The site on this target, a methyltransferase type 11 domain-containing protein from Pedobacter, posed a problem of mixed chemistry. Its helices presented phenylalanines among lysines, a histidine and a glutamine, with acidic strands nearby. A binder had to cover greasy rings without stranding the polar groups around them.

Target sequence: MDEQTDITAKGKQMAIVSKTGVKDVEIDTPLPKNKIVFKLIHELELEADTKVLEIGAGDGEHLPFLFQKITESQYYSASISEIQLQQALSSNVLTNKEKWRQFIRIEESGKLGFEDHFFSYCFSVNSLYFWKNPVEYFKEIYRVLTPGGRFDLAFIEKKFGGDLPWTQMDFTFYETDQVQDFFYKAGFTTFGLKKITEEITDKQGKIVTRPVLILSGCK

Starting minibinder, 88 residues: MFRFRLKDRNFDPRDTFLMVFVFRRNRLVFRAFLNGLSADEVEDVLERIFDRYSDEPFELFGFIRNRGRRHFFYIDSDQDEFTLDLDD

Modelled complex:
């Protein structure tokens, strides 16, 4: 029940602690997002002097952790809506003023506004369901990736998404083979599929386990 | 019960940055960004967090920087101990 932090560095700089944000996010968040992106970041290995694109960063609670991993990379966050963009800018984005960190809006068409071969790495967690034309999004991601570039996509399979409370978002869940086909149609070669099991509380209060998939493709 | 141990002969408390994120049921329930900790204080903080959240399963994602060295770590609530070697 205690959502307040009681751990502080005595006589030293206080770290930022988010107590109320966790509660508020649960009420309005239709899909769990925070842990999967942290697992992806934890395992992330990037070369120096790369450019990284994230699509659908949500409220950006993971960004302080990500920025410790990519200190020598440029980061671009593309939000799928103006509301998500403003949340990322206002809630806990520490360094929007740094030239290595940029926050932009992605168009409904999926167009990103970057030249060909601009990014070496792109990832997206639980954002796929909002893309009105996934193949066009995948094609645009493919276009802006360098040859040999990588796209990691984390998503929940359609068969496990049907029991979630639908709040008011227009969500589309896909089967895994449909998602693989999006990669294929855009030109990617898929090379990895990770399955991460997570425990959640369903709408009846029962603890259930379900997989989250990370599908990886290269250019 | 849980023991967190730092291995670093040259740990500099004036150059310590610690990030911790704790998840329960796939939700972020705690985070802390702490500067200027001694090695003993880092160990104590992580042990206290573990004890506070050990009544139910949880996962912890951590980051520590000391003397320009960066280490990411992960702790599952099932573990009795964790050792982080900063000498690498």
């Amino acid at each position: 029940m205690d959502e307040q932090t009681d751990i502080t560095a005595k006589g030293k700089q206080m770290a930022i602690v988010s107590k109320t944000g966790v509660k508020d996010v649960e009420i309005d968040t239709p899909l769990p997002k925070n842990k999967i992106v942290f697992k992806l970041i934890h395992e992330l290995e990037l070369e120096a002097d790369t450019k990284v694109l994230e699509i659908g960063a949500g409220d950006g609670e993971h960004l302080p952790f990500l920025f410790q991993k990519i200190t020598e990379s440029q980061y671009y966050s593309a939000s799928i809506s103006e509301i998500q963009l403003q949340q990322a800018l206002s809630s806990n984005v520490l360094t929007n003023k740094e030239k290595w960190r940029q926050f932009i809006r992605i168009e409904e068409s999926g167009k990103l506004g970057f030249e060909d071969h601009f990014f070496s790495y792109c990832f997206s967690v639980n954002s796929l369901y909002f893309w009105k034309n996934p193949v066009e999004y995948f094609k645009e991601i493919y276009r802006v990736l360098t040859p040999g570039g990588r796209f990691d996509l984390a998503f929940i399979e359609k068969k496990f998404g049907g029991d979630l409370p639908w709040t008011q978002m227009d969500f589309t869940f896909y089967e895994t083979d449909q998602v693989q086909d999006f990669f294929y149609k855009a030109g990617f070669t898929t090379f990895g599929l990770k399955k991460i099991t997570e425990e959640i509380t369903d709408k009846q209060g029962k603890i259930v386990t379900r997989p989250v998939l990370i599908l990886s493709g290269c250019k | 019960m849980f023991r967190f141990r730092l291995k670093d002969r040259n740990f500099d408390p004036r150059d310590t940055f610690l990030m911790v994120f704790v998840f329960r049921r796939n939700r972020l329930v705690f985070r802390a960004f702490l500067n200027g900790l001694s090695a003993d204080e880092v160990e104590d903080v992580l042990e206290r967090i573990f004890d506070r959240y050990s009544d139910e399963p949880f996962e912890l994602f951590g980051f520590i920087r000391n003397r320009g060295r960066r280490h990411f770590f992960y702790i599952d609530s099932d573990q009795d101990e964790f050792t982080l070697d900063l000498d690498d």

All structures were computed, and whether each change helped or hurt binding was a prediction that no experiment confirmed.

At the outset, one face of the binder's sheet, including Met19, Phe21, Phe23, Phe61, Phe63 and Phe72, lay over the target's Phe38, Pro64, Phe65 and their neighbours. Each step made mutations in the incumbent, the best design up to that point, and was judged against it.

## Step 1: F72A

F72A came out far behind in the prediction. On the binder's fifth strand, Phe72 had rested against the target's Phe65, Gln68 and Lys69, whereas alanine reached only Lys69. The binder resettled, bringing its Phe17 to the target's Gln68 and its Met19 to Phe65, but these contacts apparently could not replace a ring spanning that helix. The starting design remained the incumbent.

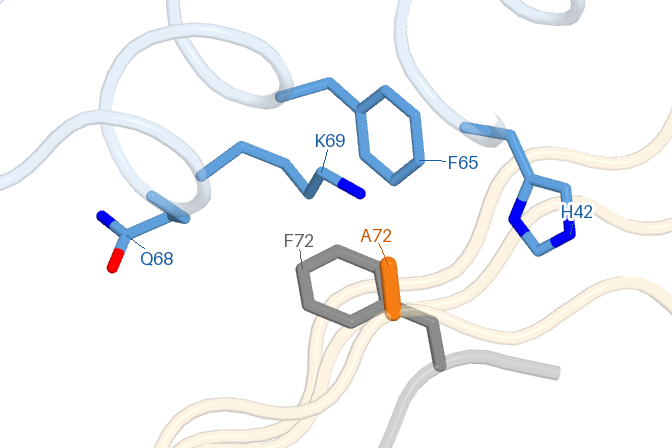
F72A beside the target's His42, Phe65, Gln68 and Lys69, with the old side chain gray, the new one orange and target residues blue. Throughout, dashed lines are the polar contacts of just the one model drawn; the description keeps to bonds found in a majority of the models.

## Step 2: N35R/F63L/F72A

With N35R/F63L/F72A, the modelled interface deteriorated sharply. Binder position 35 stayed marginal, and Leu63 kept the old phenylalanine's contacts with the target's Phe65 and Gln68 while adding Lys69. Ala72 merely grazed the surface, and the binder's Phe61 lost the target's Phe65. Since F72A alone had been very costly, this rejected variant said little about the other mutations.

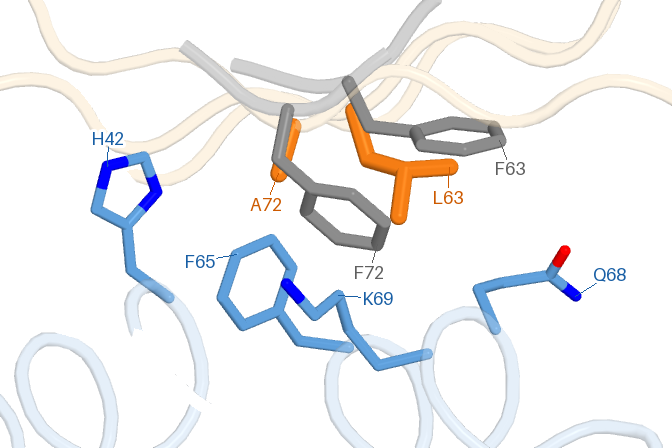
F63L and F72A near the target's His42, Phe65, Gln68 and Lys69.

## Step 3: G62L

G62L left predicted binding essentially unchanged. Glycine and leucine alike only brushed the target's Phe65. Side chains alternate along a strand, so one between the binder's Phe61 and Phe63 probably pointed away from the interface. The leucine was not retained.

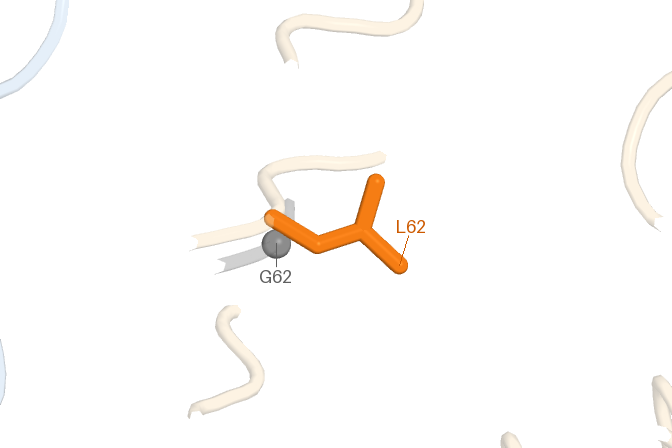
G62L, with no target residue close enough to be drawn.

## Step 4: F21L/R31N/R70Q

F21L/R31N/R70Q was far less likely to bind, by the model, and was discarded. No reliable binding arrangement emerged, so only the old contacts could be read. The binder's Phe21 had touched the target's Phe38 and Phe65, Arg70 had hydrogen-bonded to Gln68 and leaned on Thr71, and Arg31 had been peripheral. Losing a ring that linked the target's phenylalanines was a plausible cause, but the mutations were not separated.

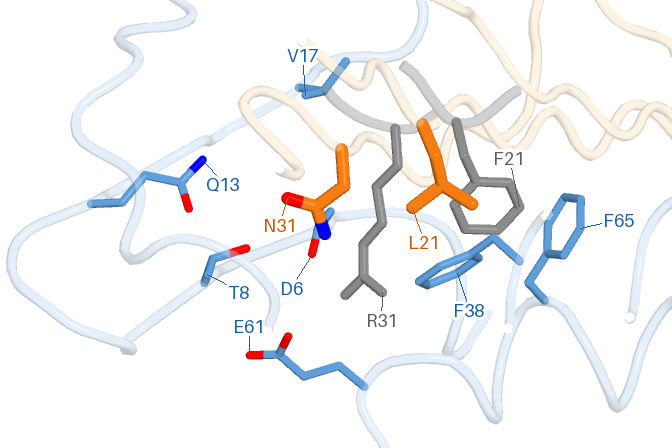
R31N and F21L, with target residues including Gln13, Phe38, Glu61 and Phe65.

## Step 5: L34R

L34R was predicted to improve binding and became the incumbent. Leu34, on the binder's third strand, had no consistent partner, while arginine reached the target's Ala9 as the binder repositioned. A long side chain with a charged tip may have suited this edge better than leucine, although so modest a contact did not fully explain the gain.

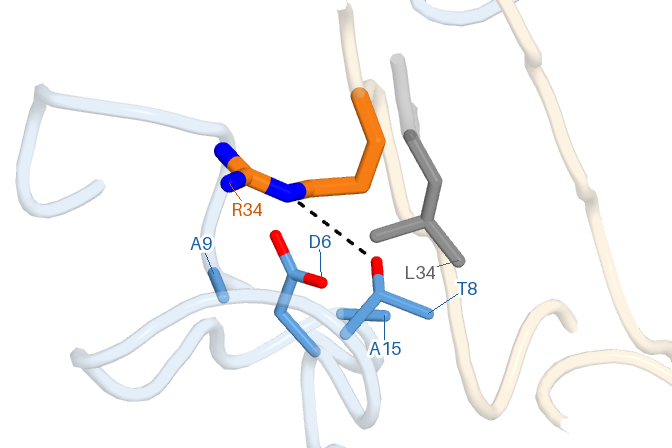
L34R near the target's Asp6, Thr8, Ala9 and Ala15.

## Step 6: F21Y/F33R/R70A

F21Y/F33R/R70A came out behind in the prediction and was dropped. The binder's Tyr21 preserved the contacts with the target's Phe38 and Phe65. Arg33, however, only skimmed the target's Pro64 and N-terminus, where phenylalanine had sat firmly on the proline, and Ala70 gave up Gln68 and Thr71. Either loss could have outweighed the new contacts that the binder's Arg31 and Arg34 made with the target's Ile7 and Gln4.

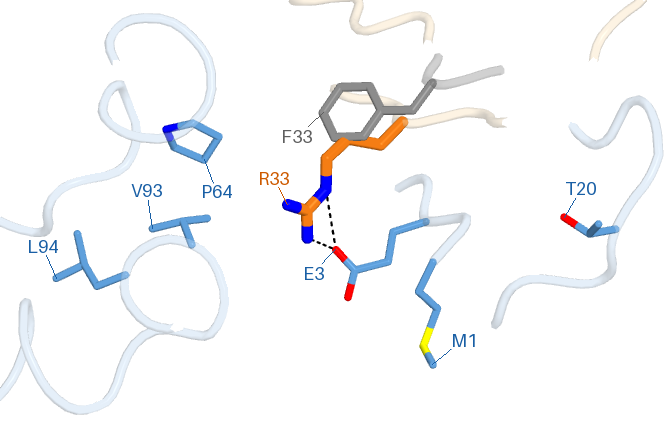
F33R with target residues including Met1, Glu3 and Pro64.

## Step 7: F33Y

F33Y came out about level in the prediction. Tyrosine lay against the target's Pro64 as phenylalanine had. Aromatic faces stack well on proline, and the hydroxyl seemed to add nothing, so the incumbent kept Phe33.

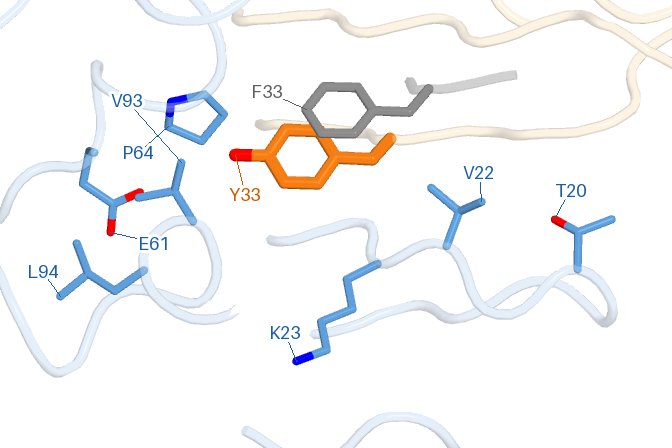
F33Y beside the target's Pro64, with Lys23, Glu61 and Leu94 among the surrounding residues.

## Step 8: F61Y

After F61Y, the modelled interface was neither better nor worse to any clear degree. The ring, on the binder's fourth strand, still met the target's Phe38, Lys39, His42 and Phe65, though no longer Lys35. The binder's Glu59 lost a salt bridge to the target's Lys39, and its Tyr74 left His42. This partly polar surface appeared to tolerate a hydroxyl, but the incumbent stood.

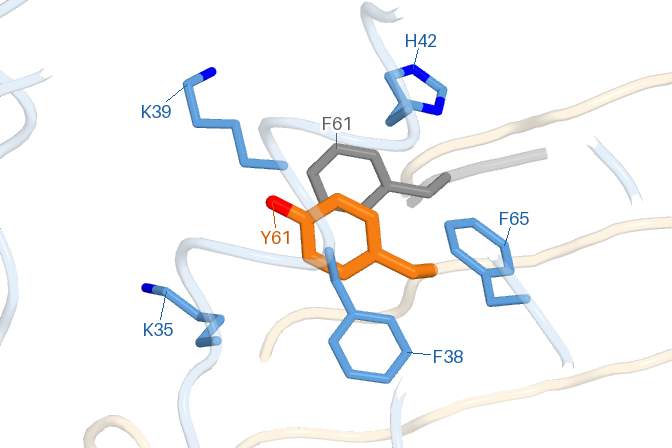
F61Y among the target's Lys35, Phe38, Lys39, His42 and Phe65.

## Step 9: F61S

F61S was predicted to impair binding severely, and the model found no convincing placement for the binder. Serine was too short to cover the target's surface from Lys35 and Phe38 across to His42 and Phe65. Set beside the tolerated tyrosine, this rejected mutation suggested that the ring's bulk was what mattered.

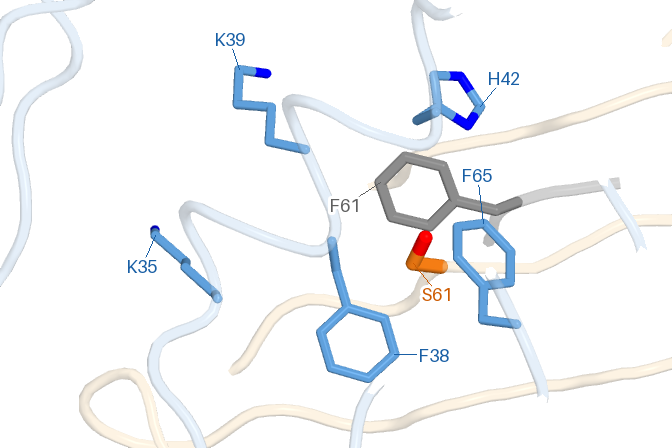
F61S with the target's Lys35, Phe38, Lys39, His42 and Phe65.

## Step 10: F23L/F33H/R34Y

F23L/F33H/R34Y fell far behind in the prediction. The binder's Leu23 still met the target's Asn34, Lys35 and Phe38, but His33 and Tyr34 found no lasting partners, surrendering Pro64 and Ala9. The binder's Phe21 picked up Pro64, while its Phe63 lost Phe65 and its Glu59 lost the bridge to Lys39. A loosened third strand might have been responsible, though no mutation could be singled out. None was kept.

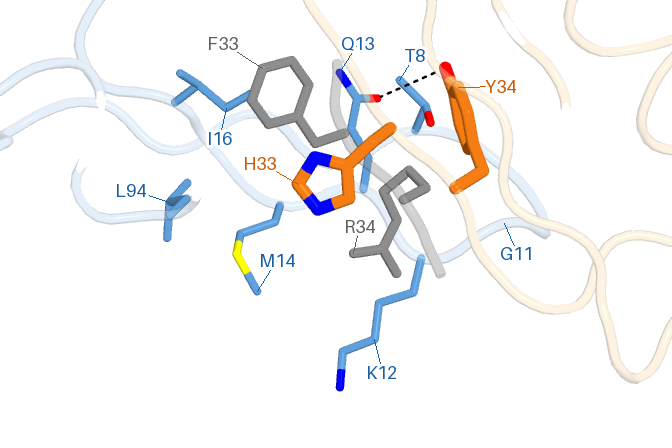
R34Y and F33H near target residues including Thr8, Gln13, Ile16 and Leu94.

## Step 11: F21L/F30R/V45L

The model rated F21L/F30R/V45L much less likely to bind and gave it no trustworthy orientation, so it was set aside. The binder's Phe30 had touched the target's Asp6, and Val45, in the binder's helix, had no regular target contact. As in step 4, the ring linking the target's Phe38 and Phe65 was gone. That recurrence cast suspicion on F21L without isolating it.

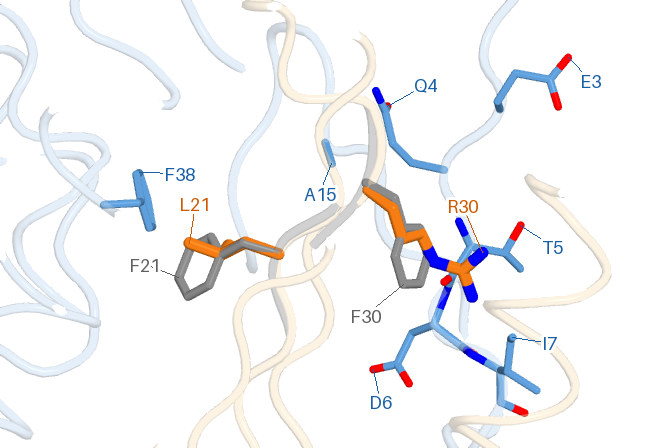
F30R and F21L laid onto the earlier design's pose, with target residues including Gln4, Asp6 and Phe38.

## Step 12: E59Y

The modelled interface deteriorated markedly with E59Y. The binder's Glu59 had formed salt bridges with the target's Lys35 and Lys39. Tyrosine still lay along Lys35 but offered no compensating charge. Step 8 had lost the Lys39 bridge without clear cost, so pairing with Lys35 was probably the more important role. The glutamate stayed.

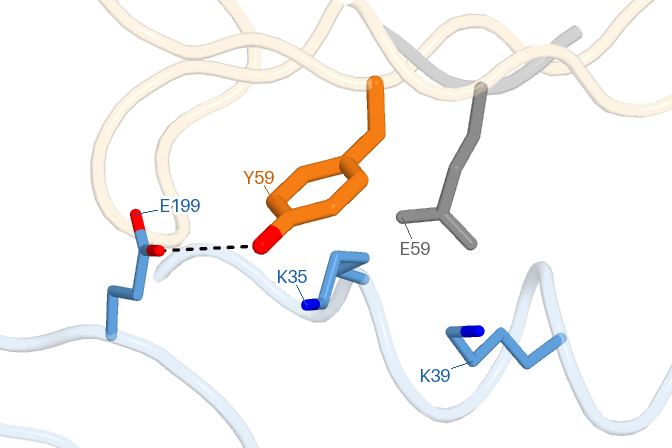
E59Y with the target's Lys35, Lys39 and Glu199.

## Step 13: M19N

M19N was predicted to impair binding heavily and was rejected. Met19, on the binder's second strand, had fitted against the target's Pro64 and Gln68, which the shorter, polar asparagine hardly reached. The binder's Phe63 also lost the target's Phe65. Backbone hydrogen bonds appeared from the binder's Asn26 and Val29 to the target's Lys33 and Ile27, but seemingly did not offset the lost nonpolar packing.

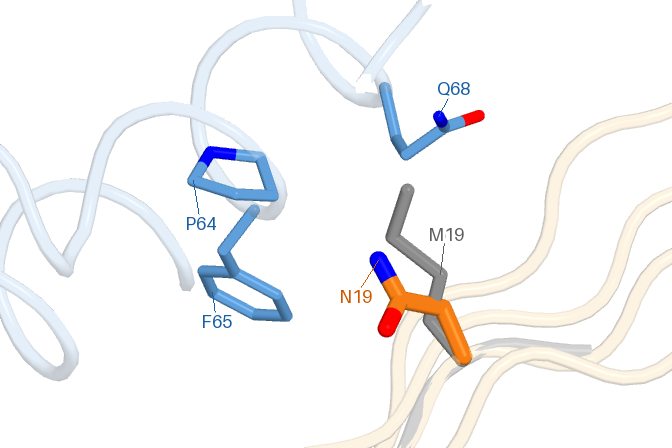
M19N, with the old binder laid onto the new pose, near the target's Pro64, Phe65 and Gln68.

## Step 14: F21Y/R25G/F61Y

F21Y/R25G/F61Y came out ahead in the prediction and became the incumbent. The binder's Tyr21 held the target's Phe38 and Phe65, while Tyr61 kept Lys35, Phe38, Lys39 and His42 but released Phe65. In the binder's loop, Gly25 exchanged arginine's contact with the target's Ile207 for a backbone hydrogen bond to Lys35. Its neighbour Asn26 gained the target's Pro32 and a backbone bond to Lys33. The binder's Phe17 also reached Gln68, although Glu59 lost its bridge to Lys39.

Glycine's flexibility may have let the loop settle closer. F61Y alone had been neutral, but neither other mutation was tested singly, so the credit belonged to the combination.

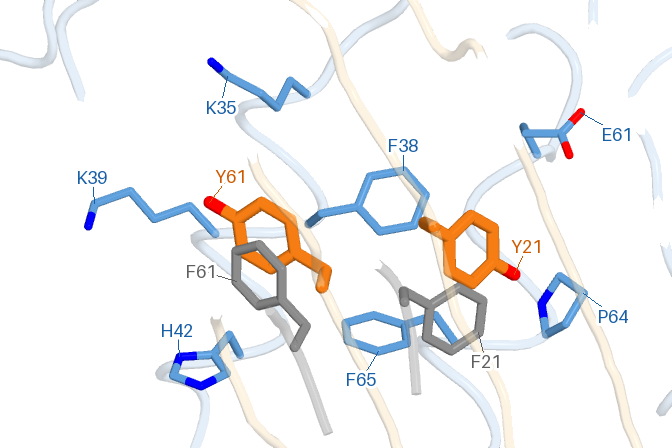
F61Y and F21Y with target residues including Lys35, Phe38, Lys39, His42 and Phe65.

## Step 15: F17L/Y21F/F72A

F17L/Y21F/F72A was much less likely to bind, by the model, and the incumbent held. The binder's Leu17 and Phe21 preserved their predecessors' contacts, but Ala72 kept only the target's Phe65, losing Gln68 and Lys69. The binder's Arg70 gained a hydrogen bond to Gln68, while its Phe30 left the target's Ile16. Step 1 made the missing ring at position 72 the leading suspect.

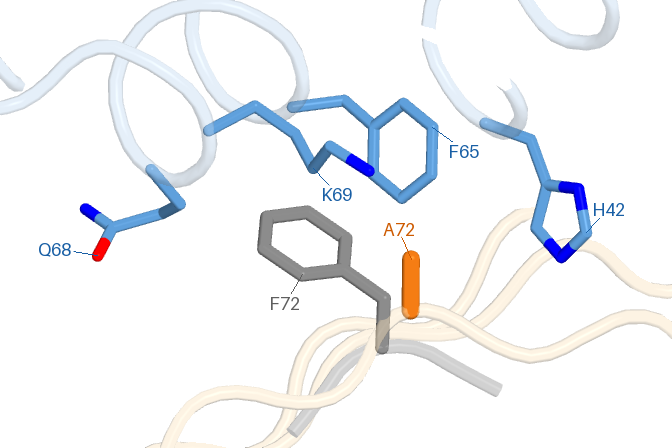
F72A near the target's His42, Phe65, Gln68 and Lys69.

## The resulting design

The best design overall was that of step 14, carrying F21Y/R25G/L34R/F61Y. It came out far ahead of the start in the prediction, with a confidently modelled interface.

Final sequence: MFRFRLKDRNFDPRDTFLMVYVFRGNRLVFRAFRNGLSADEVEDVLERIFDRYSDEPFELYGFIRNRGRRHFFYIDSDQDEFTLDLDD

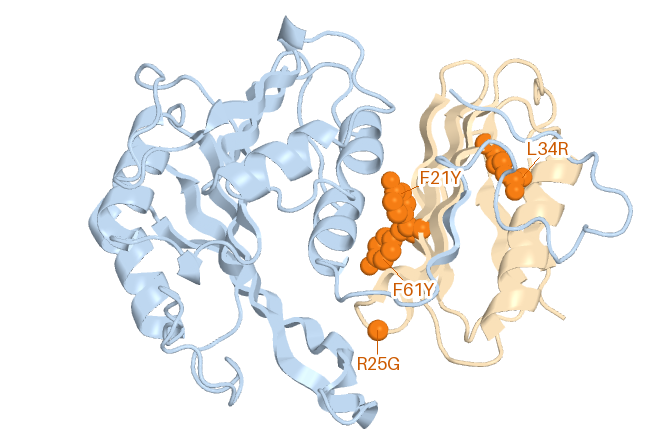
The final complex, with the target pale blue, the binder pale orange and side chains that differ from the start as orange spheres.

In this model, the binder's third strand ran alongside a target strand, with backbone hydrogen bonds from Val29 to the target's Ile27 and from Arg31 to Val25. Salt bridges joined the binder's Arg31, Arg34 and Arg52 to the target's Glu61, Asp24 and Glu26, respectively. Arg34 thus ended with a different partner from the one it first found.

## What the target wanted

The predictions favored broad side chains over the target's helices: phenylalanine at binder position 72, phenylalanine or tyrosine at 61, and methionine at 19, together covering the surface around the target's Phe38, Pro64 and Phe65. They also favored an acid at 59 facing the target's Lys35 and an arginine at 34, ultimately beside Asp24. With less direct support, they favored phenylalanine or tyrosine at 21 and 33, and glycine at 25 in the company of Tyr21 and Tyr61.

The changes to avoid, by the model, were shrinking the rings at 61 or 72, putting a short polar residue at 19, and trading the charge at 59 for a ring. Leucine at 21 remained suspect, while added bulk at 62, or a hydroxyl alone at 33 or 61, brought no predicted benefit.